Tuning a nanobody against adenosylmethionine decarboxylase

The target is adenosylmethionine decarboxylase from Gammaproteobacteria, with this sequence: MVNDIATLMAYTESMAEGDRKLVSSLGKQVTLWCFDCDKDRIDDANLLSTKMMDYIDNTNLSVREKCISKYEPQGITIALILEESHLMVNTWPEHRVLQIEVFACTDINQKELESIATKTFGAKRVYVYKYE

The starting binder is a nanobody of 117 residues: QVQLQESGGGLVQAGGSLRLSCAASGSTSSILSVGWYRQAPGKQRELVAVILRRGTIYADSVKGRFTISRDNAKNTVYLQMDSLRPEDTAVYYCNAVVKSDTGEQYWGQGTQVTVSS

The two are predicted to dock like this:
Amino acid sequence: MVNDIATLMAYTESMAEGDRKLVSSLGKQVTLWCFDCDKDRIDDANLLSTKMMDYIDNTNLSVREKCISKYEPQGITIALILEESHLMVNTWPEHRVLQIEVFACTDINQKELESIATKTFGAKRVYVYKYE
Amino acid sequence: QVQLQESGGGLVQAGGSLRLSCAASGSTSSILSVGWYRQAPGKQRELVAVILRRGTIYADSVKGRFTISRDNAKNTVYLQMDSLRPEDTAVYYCNAVVKSDTGEQYWGQGTQVTVSS
Repeated sequence: MVNDIATLMAYTESMAEGDRKLVSSLGKQVTLWCFDCDKDRIDDANLLSTKMMDYIDNTNLSVREKCISKYEPQGITIALILEESHLMVNTWPEHRVLQIEVFACTDINQKELESIATKTFGAKRVYVYKYE
Repeated sequence: QVQLQESGGGLVQAGGSLRLSCAASGSTSSILSVGWYRQAPGKQRELVAVILRRGTIYADSVKGRFTISRDNAKNTVYLQMDSLRPEDTAVYYCNAVVKSDTGEQYWGQGTQVTVSS
């Protein structure tokens, strides 16, 4: 099974031009994959939710719904529903991985998310995938 | 620097209520969130509730029974705990996350809550 990022990006780029323009007008998506994170910090639901809410507070978007799932023995999912937008966080403390996904109808400040991943959560490597 | 002082813990019978307080002092304008954690003997510390500048978050195990609230004039966060169960027995810790690049956190010393059957 071929299931790499380059193949996925090729499928996205093969959209009909009109469809691609419509998709870009509806929203933008950024995914961060963050590696070698601090194990305890990415298993801290309070720290995660606080930093994500602070990030959203800088955007003028309203949070409509919030959901947190804490898994046994470890790991967290956070879902924030925004105005025609969302922010999702998943963590795997056992792999020291943090994943952040944002879909928004407005511009996304991914540099701020990269800074949060490195400075608050200790990520040593951050990969940013942007689909517009 | 932020200092946190918990109060209001104690012994209560199942079905009863307690109200915990977390008074904050120092650089309180930098606080982004105040949360309550609890730790029972032999268990990992778990999040109970968080109050942020806008909104609240609850653990599933306490939703509907516990209410977190804030009095900004007193720089105090409250945890109203209703319909208490023996499994709510734990040391409860107040936590503040402050605005900083490194996610600086401050903790109180904890207050014991014991729920007898």

The site centres on a target helix bearing Asn46, Thr50, Lys51, Met53, Asp54 and Asp57. Around it lie Arg41, the loop residue Asp44, a strand carrying Lys66 and Ile68, and another helix with Lys119 and Thr120. The nanobody meets this surface with its three CDR loops and part of its framework. Numbering runs sequentially along each chain, without an antibody scheme.

Every structure and binding outcome here comes from computation, and nothing has been measured. Each variant is built from the best design so far, the incumbent, and compared with it.

The short version for Leu52Ile, in CDR2, is that worse binding is predicted. The original leucine rests against the target's Thr50 and Met53, whereas the variant cannot be placed reliably on the target. Isoleucine is equally large but branches next to the backbone, so shape may be the difficulty.

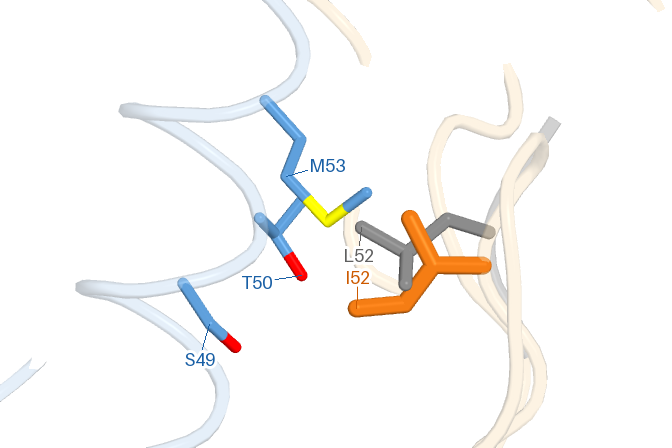
Leu52Ile is shown beside the target's Ser49, Thr50 and Met53, with the old side chain gray, the new one orange and target residues blue. Only one of the repeated predictions is pictured each time, with dashes for its possible hydrogen bonds; a bond that most other predictions lack is treated as absent in the text.

Val50Tyr, also in CDR2, is predicted to bind more loosely than the incumbent. The valine lies against the target's Asn46, and with tyrosine no dependable arrangement of the complex emerges. A large ring plausibly needs more room than this spot offers.

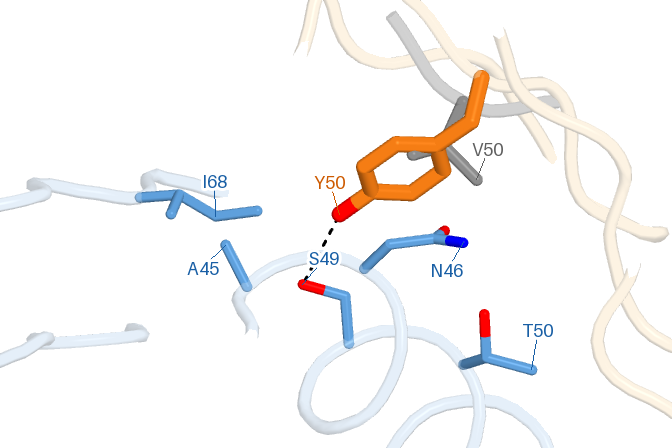
Val50Tyr is shown with the target's Asn46, Ser49, Thr50 and Ile68.

Ser33His, in CDR1, appears in the prediction to compromise binding. Serine sits against the target's Thr50 and hydrogen bonds to it, while the histidine variant has no trustworthy bound position. Histidine can also form hydrogen bonds, but its ring may be too bulky for so close an approach.

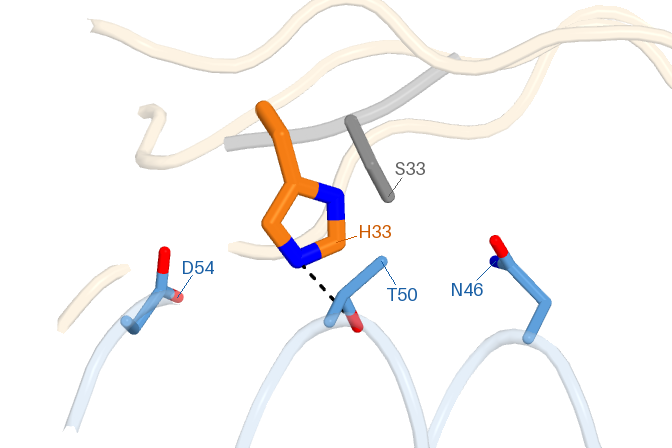
Ser33His is shown with the target's Asn46, Thr50 and Asp54.

With Leu52Phe, the resulting nanobody is a much tighter predicted binder than the incumbent. Phenylalanine keeps the leucine's contacts with the target's Thr50 and Met53 and extends to Ser49, although the binder's Val50 slips away from Asn46. The broad ring seems to cover this uncharged patch more fully than either leucine or isoleucine. Phe52 is carried forward.

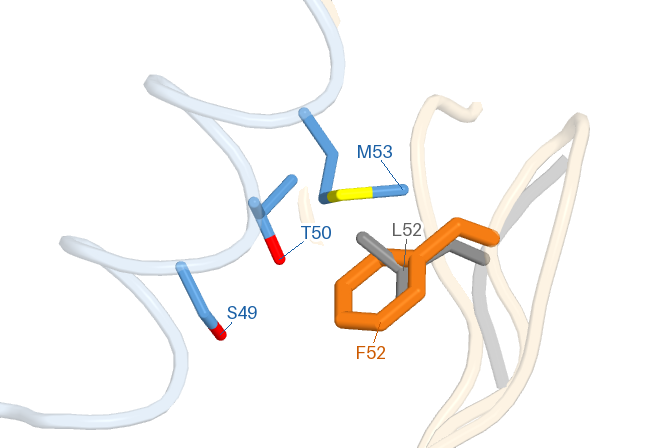
Leu52Phe is shown with the target's Ser49, Thr50 and Met53.

For Gln105Arg, in CDR3, the prediction is essentially no change. Glutamine's hydrogen bond to the target's Asp44 becomes a salt bridge, and the arginine also touches the target's Leu47, but it brings its positive charge close to Arg41. In the binder, Tyr37 switches its hydrogen bond from Asn46 to Asp44, and Val50 regains contact with Asn46. Attraction and repulsion may roughly cancel, and the incumbent stays.

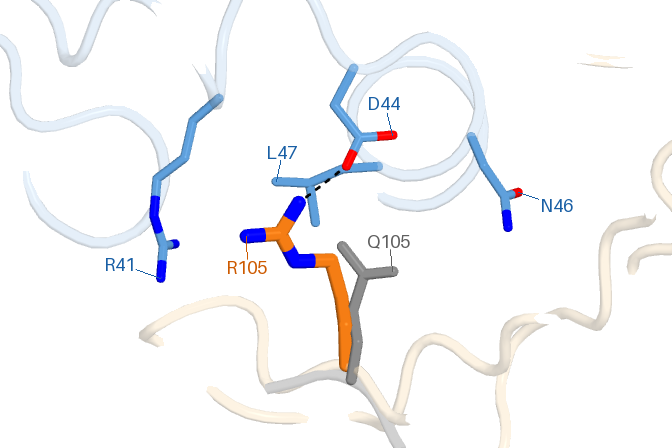
Gln105Arg is shown with the target's Arg41, Asp44, Asn46 and Leu47.

The paired CDR2 changes Phe52Met and Arg54Gly give predicted binding indistinguishable from the incumbent's. Methionine covers the same target residues as phenylalanine. Glycine gives up the arginine's salt bridge with the target's Asp57 and its hydrogen bond to the Leu61 backbone, but makes a backbone hydrogen bond to Lys66. The binder's Ser33, Leu47 and Val50 also gain contacts with Asn46. The salt bridge thus seems dispensable in this combination. Neither change is kept.

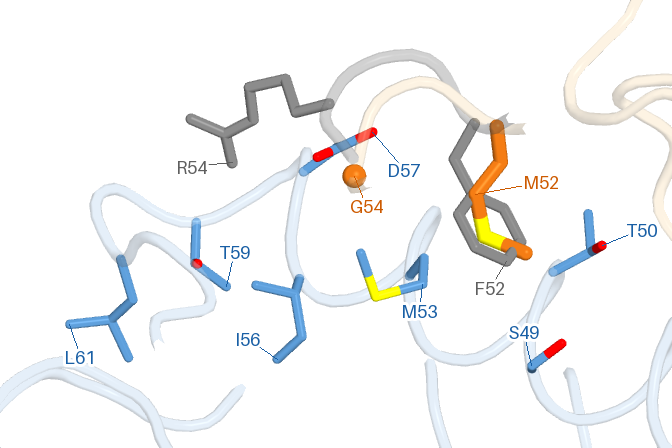
Phe52Met and Arg54Gly are shown with the target's Ser49, Thr50, Met53, Asp57 and Leu61.

Gly103Ser, in CDR3, is modelled as weakening binding. Glycine only grazes the target, whereas serine hydrogen bonds to its Lys51 and Thr120. However, the binder's Ser100 loses its backbone hydrogen bond to Lys51, and Asp101 loses its backbone-to-backbone bond with Thr120. The new side chain apparently makes its bonds at the expense of those already holding the loop.

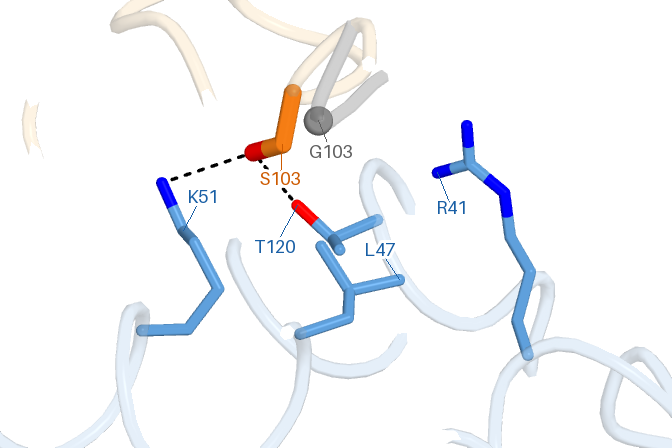
Gly103Ser is shown with the target's Arg41, Leu47, Lys51 and Thr120.

Combining Ile57Leu in CDR2 with Val97Ile in CDR3 produces a far tighter predicted binder. Leu57 keeps contact with the target's Ile68 but lets go of Lys66. Valine at 97 reaches only the target's Thr50, while isoleucine, one carbon larger, also meets its Asn46 and Leu47. The binder's own Leu47 settles against Asn46 as well. Fuller packing along the helix is a reasonable explanation, but the credit cannot be divided between the changes. Both are carried forward.

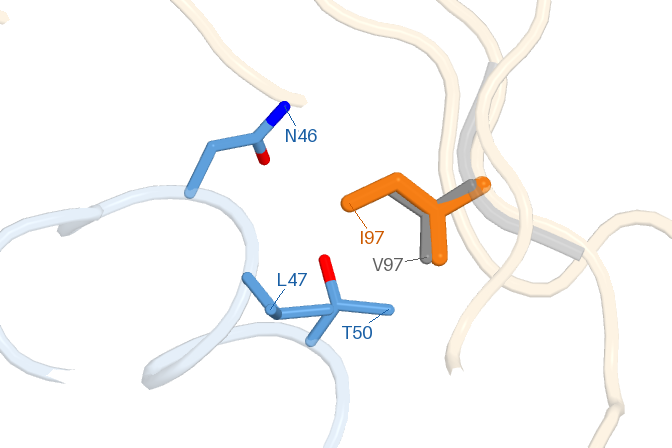
Val97Ile is shown with the target's Asn46, Leu47 and Thr50.

For Leu32Gly in CDR1 with Ser100Thr in CDR3, the predicted result is much worse binding. Leucine packs against the target's Thr50 and Asp54, which glycine scarcely reaches. Threonine preserves the serine's backbone hydrogen bond to Lys51, and the binder's Lys99 gains one to the same residue. The lost leucine packing is the more visible suspect, though neither change is tested alone.

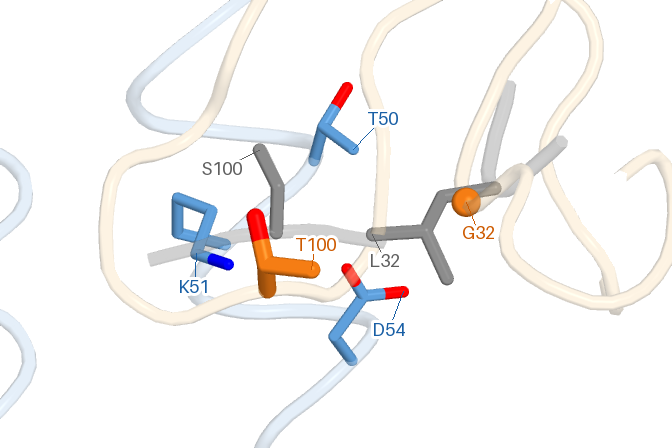
Leu32Gly and Ser100Thr are shown with the target's Thr50, Lys51 and Asp54.

Gly103Met with Gln105Lys, both in CDR3, is expected to bind more loosely than the incumbent. Methionine lies across the target's Leu47, Thr50 and Lys51, and lysine replaces the hydrogen bond to Asp44 with a salt bridge. Yet the binder's Ile97 loses contact with the target's Leu47, and Ser100 again loses its backbone bond to Lys51. The resemblance to Gly103Ser suggests that a side chain at 103 disturbs the loop, although the lysine may contribute.

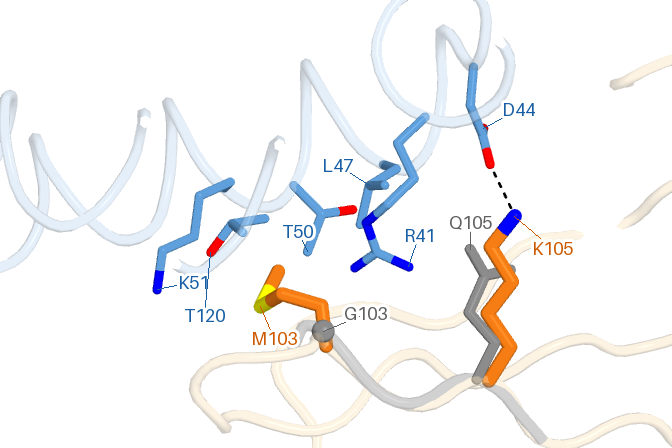
Gly103Met and Gln105Lys are shown with the target's Arg41, Asp44, Leu47, Thr50 and Lys51.

Arg54His in CDR2 with Lys99Asn in CDR3 appears, in the prediction, to boost binding. Histidine makes a hydrogen bond to the target's Asp57, replacing arginine's salt bridge there and its bond to the Leu61 backbone. Asparagine gives up lysine's salt bridge with the target's Asp54 and hardly touches it. These contacts do not explain the gain, though salt bridges exposed to water often contribute little. Both changes are carried forward.

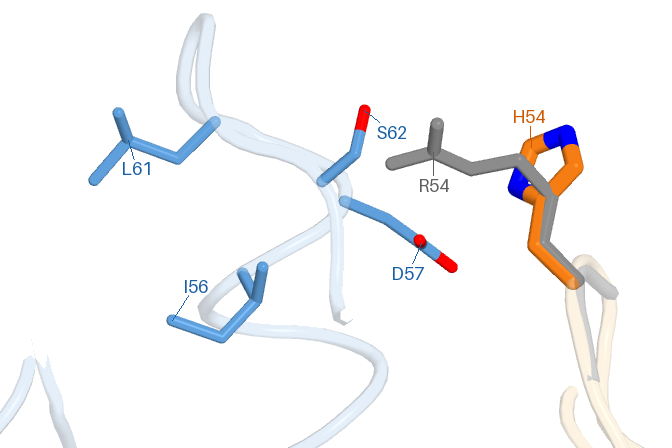
Arg54His is shown with the target's Ile56, Asp57, Leu61 and Ser62.

With Ser33Tyr in CDR1 and Thr102Ala in CDR3, the nanobody is a far looser predicted binder. In the incumbent, Ser33 hydrogen bonds to the target's Thr50, and Thr102 makes a backbone hydrogen bond to Arg41. The variant yields no reliable complex. As with histidine, a ring at 33 may not fit, but an effect of the alanine cannot be excluded.

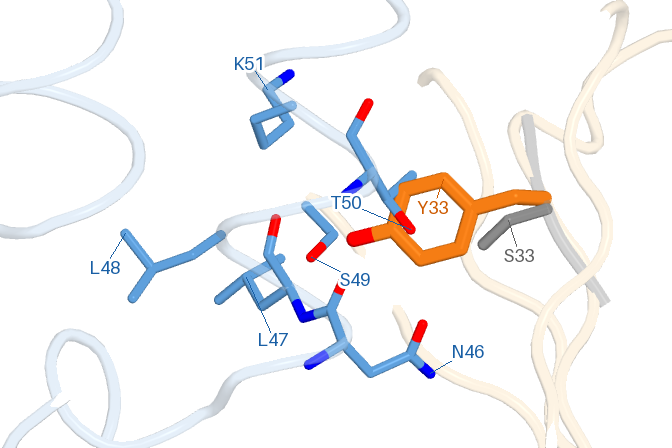
Ser33Tyr is shown near the target's Asn46, Leu47 and Thr50, with the variant laid onto the earlier design's pose.

The short version for Asn95Tyr with Ile97Asn, both in CDR3, is much worse predicted binding. Tyrosine touches the target's Asn46 but hydrogen bonds to Asp44, abandoning the original bond to Asn46. The new Asn97 hydrogen bonds to the target's Asn46 and Thr50, but loses isoleucine's packing on Asn46 and Leu47. The binder's Tyr37 also loses its bond to Asn46. The new polar contacts seem a poor exchange for the earlier packing and hydrogen bonds.

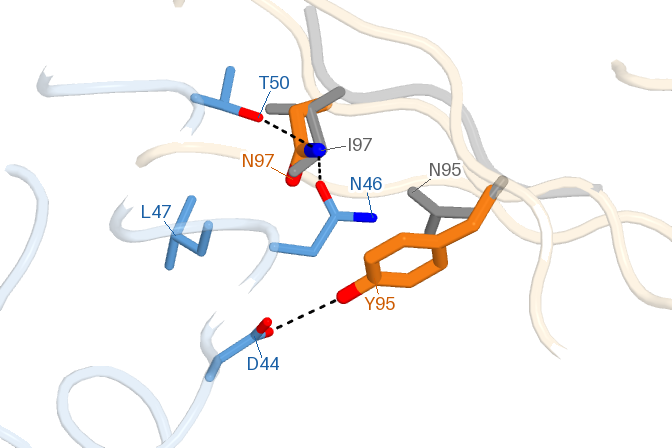
Asn95Tyr and Ile97Asn are shown with the target's Asp44, Asn46, Leu47 and Thr50.

Gly55Pro, in CDR2, is predicted to bind far more loosely than the incumbent. Glycine merely brushes the target's Lys66, whereas proline presses against both Lys66 and Met53. The binder's Arg53 also gains a salt bridge with the target's Asp57, and Leu57 reaches Lys66. These added contacts do not account for the loss. Glycine permits backbone angles that proline forbids, so the loop may be strained.

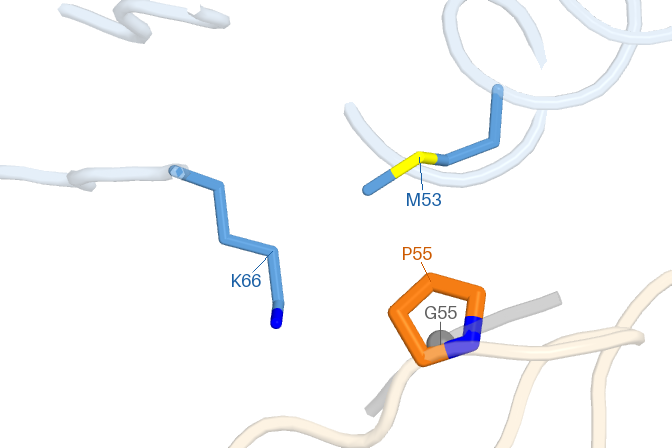
Gly55Pro is shown with the target's Met53 and Lys66.

Val50Thr, in CDR2, appears neutral for predicted binding. The valine now lies at the edge of contact with the target's Asn46, and the similarly shaped threonine adds a hydrogen bond to it. That bond may only repay the cost of taking a hydroxyl out of water. The incumbent keeps its valine.

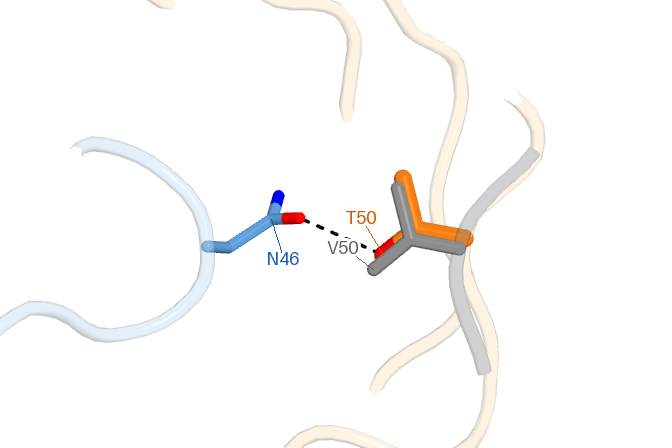
Val50Thr is shown with the target's Asn46.

Pairing Thr56Ile in CDR2 with Ser100Tyr in CDR3 makes a much looser predicted binder. The original residues form backbone hydrogen bonds to the target's Lys66 and Lys51, respectively, and the variant has no credible bound arrangement. Larger side chains may keep either loop from approaching closely enough, but which change matters is unresolved.

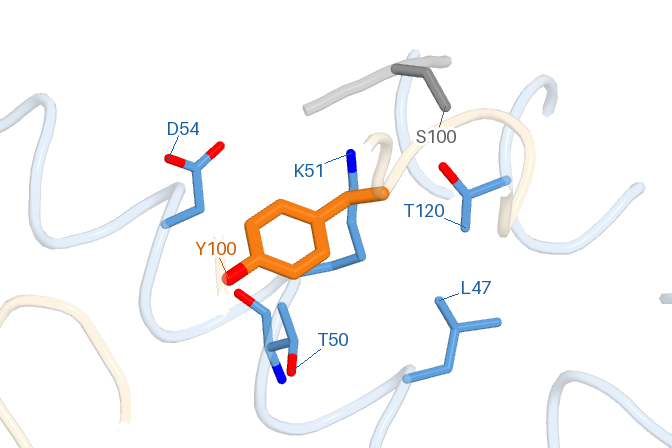
Ser100Tyr is shown near the target's Thr50, Lys51, Asp54 and Thr120, with the variant laid onto the earlier design's pose.

For Ile97Arg with Asp101Tyr, both in CDR3, the prediction is much worse binding. Arginine still packs on the target's Leu47 and Thr50 and bonds to Asp44 and Asn46, but the binder's Gln105 and Asn95 lose their hydrogen bonds to those residues. Tyrosine keeps the backbone bonds to Thr120 and spreads over the target's Glu112, Ser115, Ile116 and Lys119, while forfeiting aspartate's salt bridge with Lys119. Either the displaced partners or the missing charge could outweigh the wider contact.

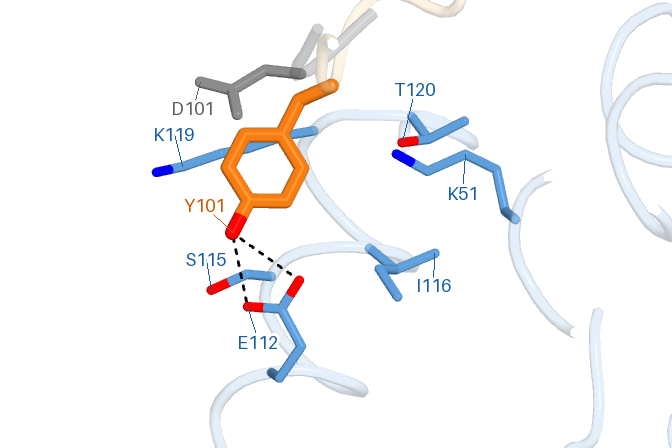
Asp101Tyr is shown with the target's Glu112, Ser115, Ile116, Lys119 and Thr120.

Val50Lys in CDR2 with Thr102Val in CDR3 is expected to bind far more loosely than the incumbent. Val50 sits just off the target's Asn46, and Thr102 makes its backbone bond to Arg41, but the variant's placement is too uncertain to assign contacts. A long, charged lysine may fit poorly where valine and threonine are tolerated. Alternatively, the hydroxyl at 102 may help shape its loop, since it is also missing from the earlier variant containing Thr102Ala.

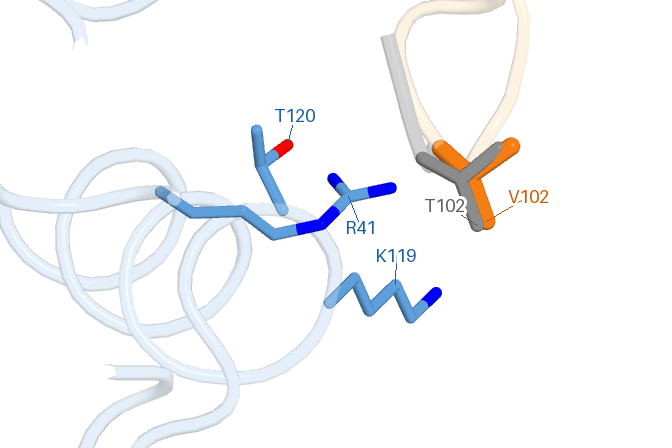
Thr102Val is shown near the target's Arg41, Lys119 and Thr120, with the variant laid onto the earlier design's pose.

The best design overall carries Leu52Phe, Arg54His, Ile57Leu, Val97Ile and Lys99Asn. It is predicted to bind far better than the starting nanobody, and its interface is modelled with confidence.

Its sequence is: QVQLQESGGGLVQAGGSLRLSCAASGSTSSILSVGWYRQAPGKQRELVAVIFRHGTLYADSVKGRFTISRDNAKNTVYLQMDSLRPEDTAVYYCNAIVNSDTGEQYWGQGTQVTVSS

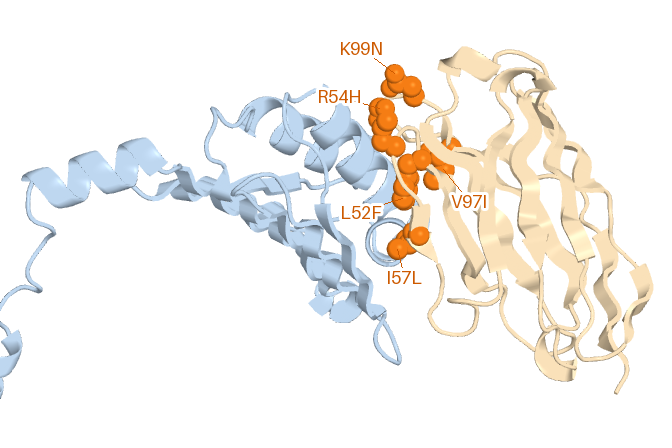
The whole final complex is shown with the target pale blue, the binder pale orange and the side chains that differ from the start as orange spheres.

Against this target, the predictions favor close hydrophobic packing along the central helix. Binder position 52 suits a side chain that spans the target's Ser49, Thr50 and Met53, with phenylalanine the best supported and methionine a possible alternative. Isoleucine at 97 and leucine at 57 are favored as a pair, and Leu32 seems worth keeping against the target's Thr50 and Asp54.

Around that packing, the favored design keeps specific polar partners: Ser33 for the target's Thr50, Tyr37 and Asn95 for Asn46, Gln105 for Asp44, His54 for Asp57, and Asp101 for Lys119. Backbone hydrogen bonds from binder positions 56 and 100 to 102 hold the loops to the target's Lys66, Lys51, Thr120 and Arg41. Salt bridges to the target's Asp54 and Asp57 appear unnecessary.

The predictions also favor small residues at binder positions 33 and 50, and glycine at 55 and 103. They argue against isoleucine at 52 and, less certainly because the changes come in pairs, against polar or charged residues at 97, bulk at 56 or 100, and loss of threonine at 102. Above all, they discourage new contacts that displace the existing bonds to Asn46 or those made by the CDR3 backbone.